Editing a nanobody against a bacterial coiled-coil protein

The target, a bacterial coiled coil domain-containing protein or one domain of it: MGPKENMGLKEAYLANREAELKEWDAKILQLEAKAEQAQAQVKIHYYEQLESLRAKQTSVREKLHELKQNSGAAWETLKIGLENAWHDLKGGLTSAAAKFK

The starting nanobody: QVQLQESGGGLVQAGGSLRLSCAASGRISSIRYMGWFRQAPGKEREFVAAVERILGRTYYADSVKGRFTISRDNAKNTVFLQMNSLKPEDTAVYYCAGLRWVLPNGAEYEVDYWGKGTQVTVSS

Predicted starting complex, target first:
């Protein structure tokens, strides 16, 4: 059983990331809905953007899953990988949102 | 709110095949994946397969890869599970699910909607 403060910090970090992912999931779902209703000639472009976002989303969720399964030094190393994937997804979402206007 | 209706369950001999269907109705745009889970008596419900509603990417549990195929008909908002080379250990109640997300092999997932289930029984 680890110290109460250690468990609290890791769980708070994970909870924040989960909440942010749910927010981003909702935004991506809105982009998917727009793409589904788009005219044929622009739909292919939107699906290409969505495919890129999906890959980034999957990467973030895989790294978050791994982070939940680890502790100690492994946790710290995996956290860096998650944060890198996080920034990549955030940048991708901002870019895609601008293109779907 | 989404309603999921399964069909196609039944009794089949080992080595046989069966095709499950799941029709979705309601606010389908609120789900990203449709898929199948199964639960054998005394066991926990486990992931079987899923397909992205729009982009069509598919995911399978290792235990069914090569034997089961998930497919979709977006015009009818319906997904199918073709189950080939069935084994007695495939016996379970199969549930259609609407998922928010799922990792490869079903390692982790979030399900928003469940169907009522359909029984599949594979006799030896």
């Amino acid at each position: 059983m680890g110290p109460k403060e250690n468990m609290g910090l890791k769980e708070a970090y994970l909870a924040n990331r989960e909440a942010e992912l749910k927010e981003w999931d909702a935004k991506i779902l809105q982009l998917e809905a727009k793409a589904e209703q788009a005219q044929a000639q622009v739909k292919i472009h939107y699906y290409e953007q969505l495919e890129s976002l999906r890959a980034k989303q999957t990467s973030v969720r895989e790294k978050l899953h791994e982070l939940k399964q680890n502790s100690g030094a492994a946790w710290e190393t995996l956290k860096i990988g998650l944060e890198n994937a996080w920034h990549d997804l955030k940048g991708g979402l901002t870019s895609a949102a601008a293109k779907f206007k | 709110q989404v309603q999921l209706q399964e069909s196609g369950g039944g009794l089949v001999q080992a080595g046989g095949s069966l095709r499950l269907s799941c029709a979705a109705s309601g606010r389908i745009s609120s789900i990203r994946y449709m898929g199948w889970f199964r639960q054998a008596p005394g066991k926990e419900r486990e992931f079987v397969a899923a397909v992205e509603r729009i982009l069509g990417r598919t995911y399978y549990a290792d235990s069914v890869k090569g034997r089961f195929t998930i497919s979709r008909d977006n015009a009818k908002n319906t997904v199918f599970l073709q189950m080939n080379s069935l084994k007695p250990e495939d016996t379970a109640v199969y549930y259609c699910a609407g998922l928010r997300w799922v990792l490869p092999n079903g390692a982790e997932y979030e399900v928003d909607y469940w169907g009522k289930g359909t029984q599949v029984t594979v006799s030896s």

The site is helical and rich in charged side chains. One stretch of the target presents Lys22, Asp25, Leu29, Glu32 and Glu36, and another runs from Tyr47 past Arg54 and Arg61 to Lys68. The binder's CDR1 lies near target Asp25 and Glu32, CDR2 spans both stretches around Glu36 and Tyr47, and CDR3 reaches Lys22 and the surface from Arg61 to Lys68.

All structures and binding outcomes here come from computation, and none has been measured. Residues are numbered sequentially along each chain, without an antibody numbering scheme. Every edit is to the binder, and each variant is compared with the parent sequence, the best design up to that point.

1. Leu103Tyr, in CDR3, makes predicted binding much weaker. The leucine rests against target Arg61, Glu62 and His65, whereas the tyrosine variant cannot be placed reliably on the target. A rigid aromatic ring may be too large for this spot.

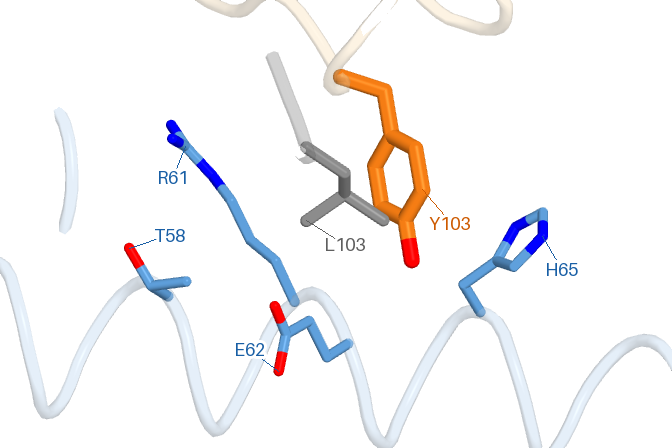
Leu103Tyr near target Thr58, Arg61, Glu62 and His65, with the old side chain gray, the new one orange and target residues blue. Each close-up shows one of several predicted models, with close polar atoms joined by dashes; the text goes by what most predictions agree on, which may be fewer bonds.

2. Ile54Leu, in CDR2, ranks better and enters the parent sequence. Both side chains lie against target Glu32 and Glu36, though leucine gives up the contact with Tyr47. Elsewhere, binder Tyr33 gains a hydrogen bond to target Arg54, and binder Pro104 meets target Thr58. Moving the side-chain branch away from the backbone may let the loops settle more comfortably.

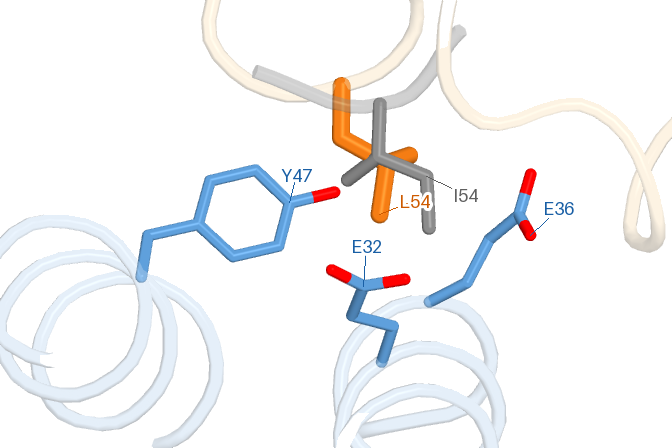
Ile54Leu with target Glu32, Glu36 and Tyr47.

3. With Glu52His, also in CDR2, predicted binding is stronger, and the edit is kept. The glutamate forms a salt bridge with target Arg54; histidine instead lies against that arginine and hydrogen bonds to target Glu32. A largely neutral ring probably suits a position between opposite charges better than an acid does. Binder Arg32 also trades its proximity to target Arg54 for a hydrogen bond to Gln57, while binder Arg57 moves up against that arginine and binder Tyr33 loses its bond to it.

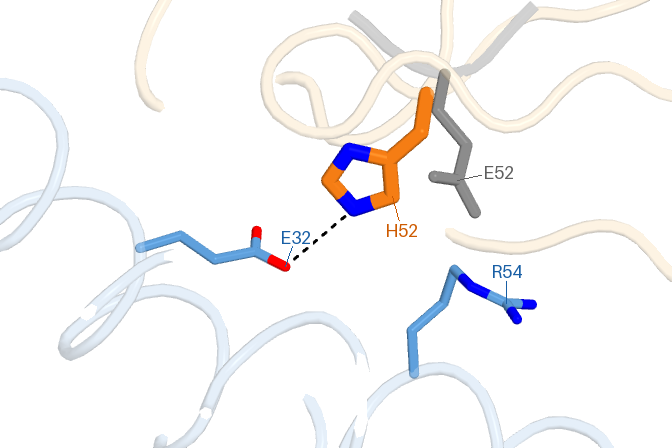
Glu52His with target Glu32 and Arg54.

4. Ala107Val, in CDR3, leaves the ranking about the same and is not retained. Alanine sits against target His65, which valine only grazes, while binder Leu103 picks up target Thr58. The extra hydrophobic bulk appears to add little.

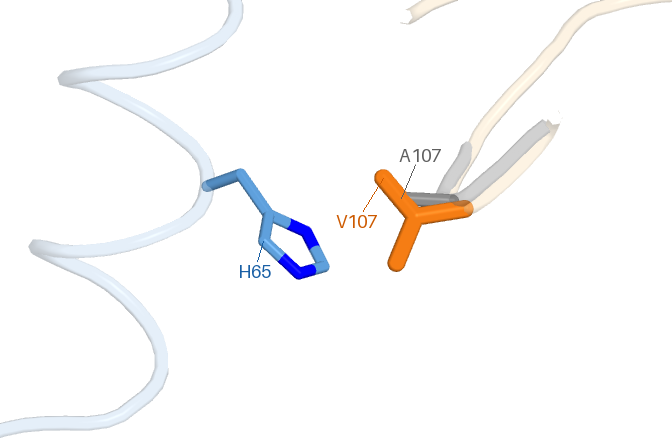
Ala107Val beside target His65.

5. Tyr33Val, in CDR1, ranks far worse. The tyrosine makes only a glancing contact with target Arg54, yet with valine the model finds no dependable binding arrangement. That contact hardly explains the loss; the ring may help support the neighboring loops.

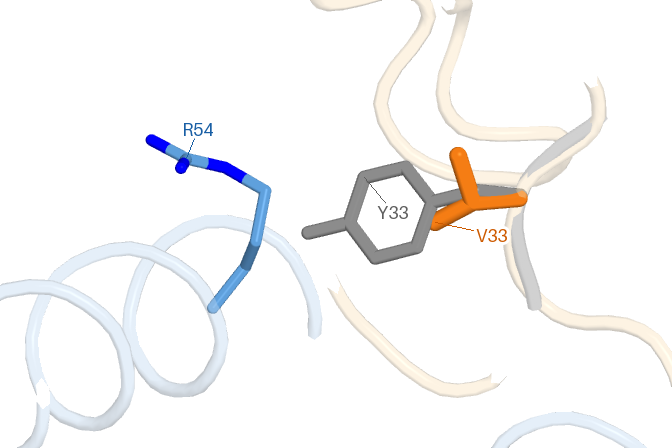
Tyr33Val near target Arg54, with the variant overlaid on the earlier design's pose.

6. Predicted binding is essentially unchanged by Ser30Asp in CDR1, so the parent sequence stays. Serine brushes target Leu29, aspartate makes no lasting contact, and binder Arg32 loses its packing against target Glu32. The position seems peripheral enough to accept a charge.

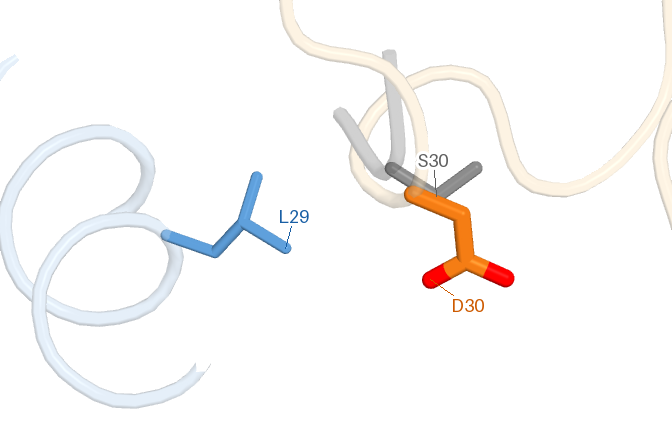
Ser30Asp near target Leu29.

7. Ser30Thr in CDR1 and Leu54Phe in CDR2 together make predicted binding much weaker, with no credible placement of the binder. In the parent sequence, the serine skims target Leu29 and the leucine lies against target Glu32 and Glu36. Crowding by the phenyl ring is plausible, but neither edit is tested alone.

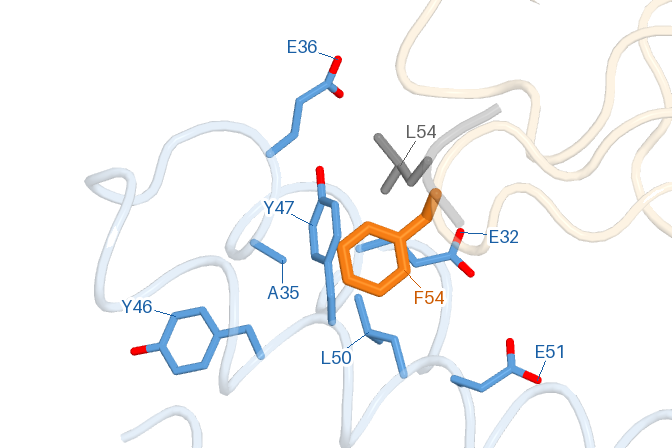
Leu54Phe overlaid on the earlier design's pose, among target Glu32, Glu36, Tyr47, Leu50 and Glu51.

8. Glu108Asp, in CDR3, ranks level with the parent sequence and is set aside. The shorter acid loses the salt bridge to target Lys68 but also escapes the like charge of target Glu18. It keeps the hydrogen bond to target His65 and now lies against that residue. These changes may roughly cancel, and the salt bridge looks dispensable.

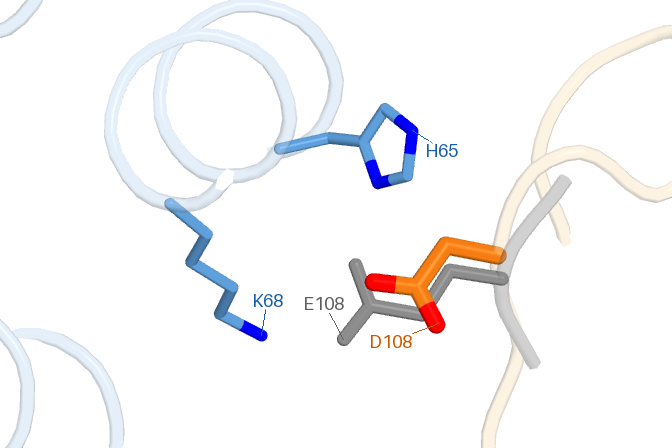
Glu108Asp with target His65 and Lys68.

9. Glu108Trp ranks far worse, and the model cannot settle on a complex. Since aspartate manages without target Lys68, the missing salt bridge is an unlikely explanation by itself. More probably the indole is too bulky, or cannot replace the acid's hydrogen bond to target His65.

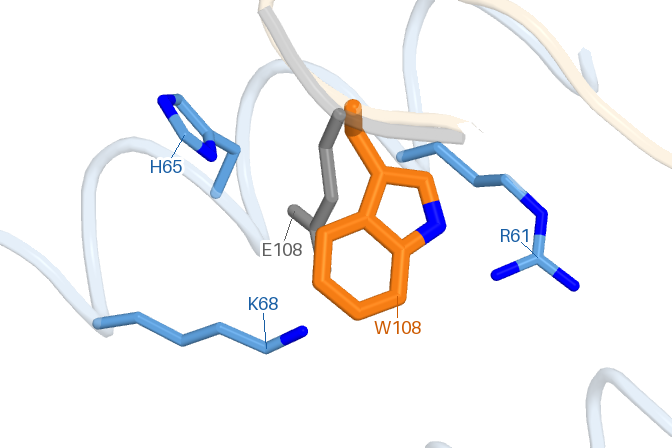
Glu108Trp overlaid on the earlier design's pose, near target Arg61, His65 and Lys68.

10. Ser29His, in CDR1, sharply weakens predicted binding. Serine and histidine both make only marginal contact with target Leu29 and Glu36, so the contacts do not account for the result. The loop itself may need a small residue here.

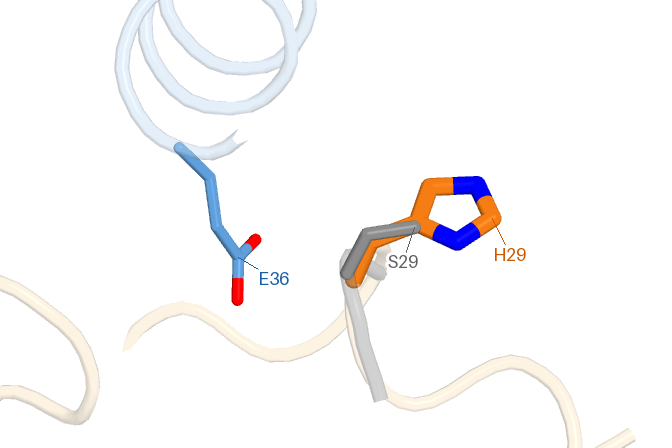
Ser29His near target Glu36.

11. Arg100Lys, in CDR3, ranks much worse. Arginine just reaches target Asp25, whereas lysine has no consistent partner. Binder Arg32 also exchanges its hydrogen bond to target Gln57 for one to the backbone of Asp25. Positive charge alone seems insufficient, and arginine's longer reach or flat guanidinium group may help organize this region.

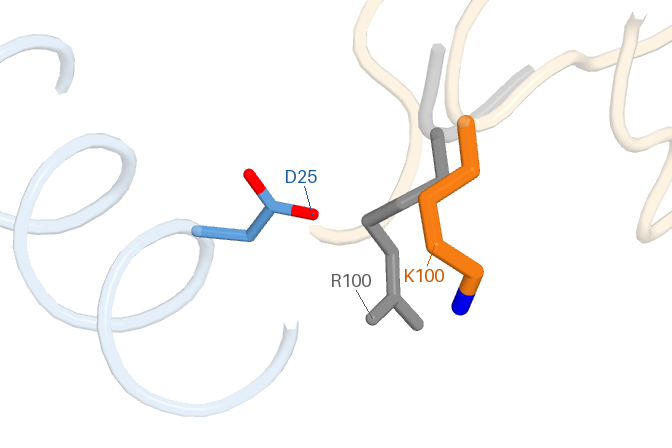
Arg100Lys near target Asp25.

12. Combining Tyr33Glu in CDR1 with Leu55Lys in CDR2 gives far weaker predicted binding. The glutamate loses tyrosine's light contact with target Arg54. Leucine nestles among target Tyr47, Leu50, Glu51 and Arg54, but lysine only grazes Glu51. The binder shifts, and its Arg32 loses the salt bridge to target Asp25 and packing on Leu29 and Glu32. Both new charges could pair with nearby target residues in principle, yet neither forms a salt bridge. Either edit could be responsible.

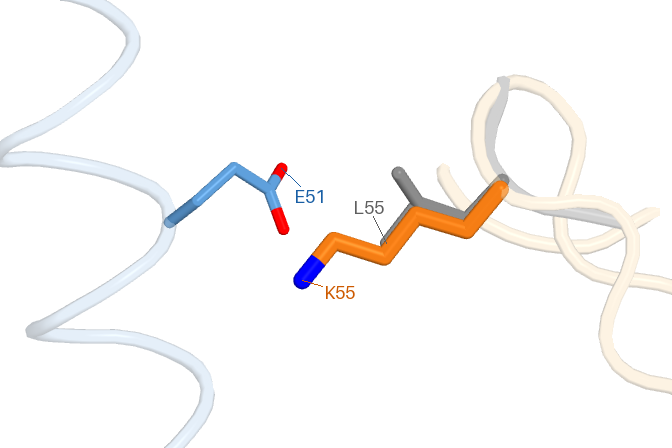
Leu55Lys near target Glu51, with the old binder overlaid on the new pose.

13. Leu103Gln, in CDR3, ranks far below the parent sequence and yields no trustworthy complex. Leucine's neighbors, target Arg61, Glu62 and His65, are polar, but their carbon atoms offer a surface for hydrophobic packing. Taken with the tyrosine variant, this suggests a need for a moderately sized, nonpolar side chain.

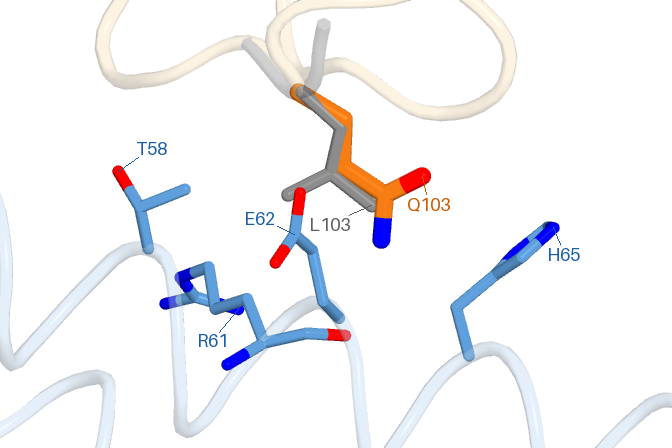
Leu103Gln overlaid on the earlier design's pose, with target Thr58, Arg61, Glu62 and His65.

14. For Ser29Ile, in CDR1, predicted binding is much weaker, and the binder's position becomes uncertain. Serine's faint contacts with target Leu29 and Glu36 offer little explanation. Histidine and isoleucine differ chemically but are both larger than serine, which points to limited room or a sensitive loop shape.

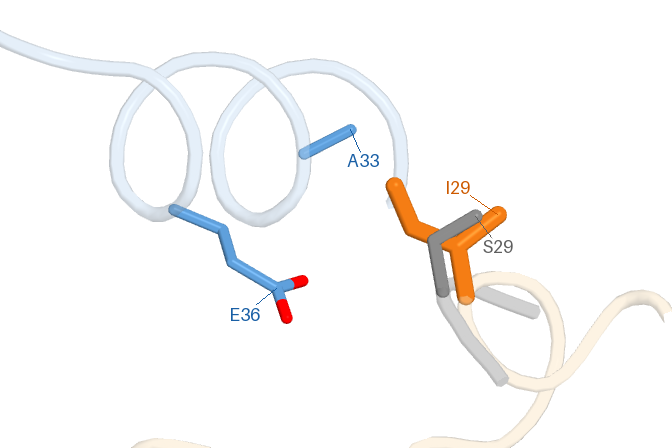
Ser29Ile near target Ala33 and Glu36.

15. Pro104Thr, in CDR3, ranks worse. Proline lies against target Thr58 and Glu62, while threonine keeps only a slight touch on Glu62. The ring probably supplies packing and also stiffens the backbone beside binder Leu103.

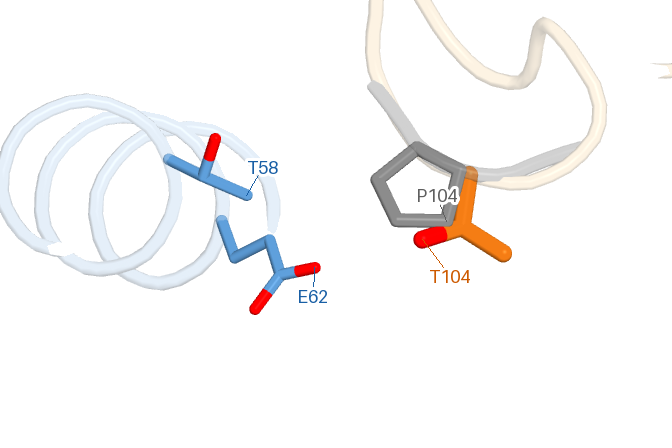
Pro104Thr with target Thr58 and Glu62.

16. Leu55Met, in CDR2, weakens predicted binding. Methionine retains leucine's contacts with target Leu50 and Glu51 but lets go of Tyr47 and Arg54. Binder His52 loses its hydrogen bond to target Glu32, and binder Arg32 loses target Leu29 and Gln57. A branched hydrophobic side chain seems to fill this patch better than a flexible, linear one.

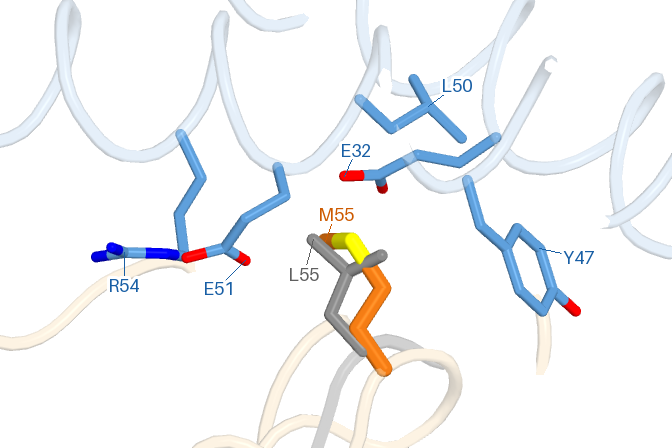
Leu55Met among target Glu32, Tyr47, Leu50, Glu51 and Arg54.

17. Ser30Asp and Arg32Ser, both in CDR1, together rank better and are carried forward. Aspartate, like the serine it replaces, only brushes target Leu29. Removing the arginine sacrifices salt bridges to target Asp25 and Glu32, packing on Leu29 and a hydrogen bond to Gln57, but the new serine hydrogen bonds to target Glu32 and Arg54. Binder Tyr33, His52 and Arg100 gain packing on target Arg54, Glu32 and Leu29, respectively, while binder Leu55 and Arg57 withdraw from target Arg54. Because Ser30Asp alone makes little difference, Arg32Ser is the likelier cause, perhaps by letting its neighbors approach and easing repulsion, although the edits may cooperate.

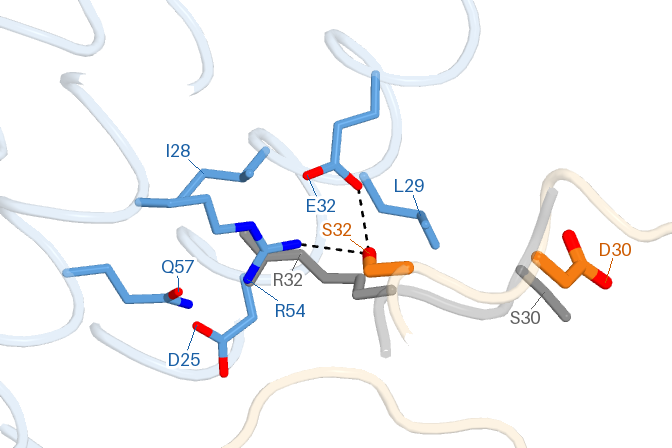
Arg32Ser and Ser30Asp with target Asp25, Ile28, Leu29, Glu32, Arg54 and Gln57.

18. Leu54Ala in CDR2 with Trp101Glu in CDR3 ranks far worse, leaving no reliable binding arrangement. In the parent sequence, the leucine covers target Glu32, Glu36 and Tyr47, and the tryptophan hydrogen bonds to target Asp25 while lying against Arg61. Alanine offers much less surface, and glutamate could be repelled by Asp25, but the two effects cannot be separated.

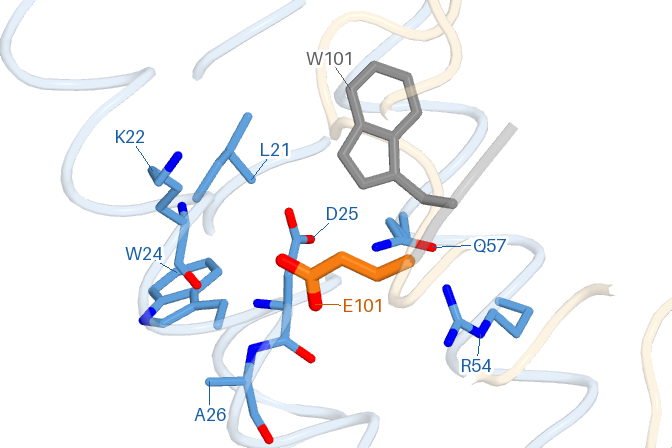
Trp101Glu overlaid on the earlier design's pose, near target Lys22, Trp24, Asp25, Arg54 and Gln57.

The best design overall is variant 17, which carries Ser30Asp, Arg32Ser, Glu52His and Ile54Leu. It ranks far better than the starting nanobody, and its interface is modelled with confidence.

Its sequence: QVQLQESGGGLVQAGGSLRLSCAASGRISDISYMGWFRQAPGKEREFVAAVHRLLGRTYYADSVKGRFTISRDNAKNTVFLQMNSLKPEDTAVYYCAGLRWVLPNGAEYEVDYWGKGTQVTVSS

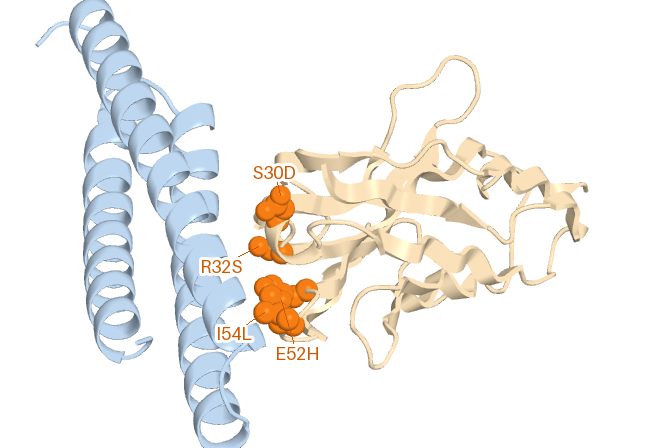
The whole final complex, with the target pale blue, the binder pale orange and side chains that differ from the start as orange spheres.

For this target, the predictions favor close fit over added charge. Next to target Glu32 and Arg54, they prefer compact hydrogen-bonding side chains, the binder's Ser32 and His52, even at the cost of salt bridges. On either side they favor aliphatic packing: binder Leu54 and Leu55 around target Tyr47, and binder Leu103 and Pro104 along the helix from target Thr58 to Glu62.

The predictions also favor keeping binder Tyr33 against target Arg54, binder Arg100 against target Asp25 and Leu29, and either acid at binder position 108 beside target His65. Binder Trp101 spans target Asp25 and Arg61, though it is never changed alone. Binder Arg53, Arg57 and Glu110 form modelled salt bridges to target Glu36, Glu51 and Lys22, respectively, but their importance is untested.

Binder positions 30 and 107 tolerate the modest single changes tried. The predictions argue against enlarging binder Ser29, placing aromatic bulk at 103 or 108, making 103 polar, or replacing Leu55 with a linear side chain. They also counsel caution at binder Ser29, Tyr33 and Arg100, where even a residue with little direct contact can be costly to change.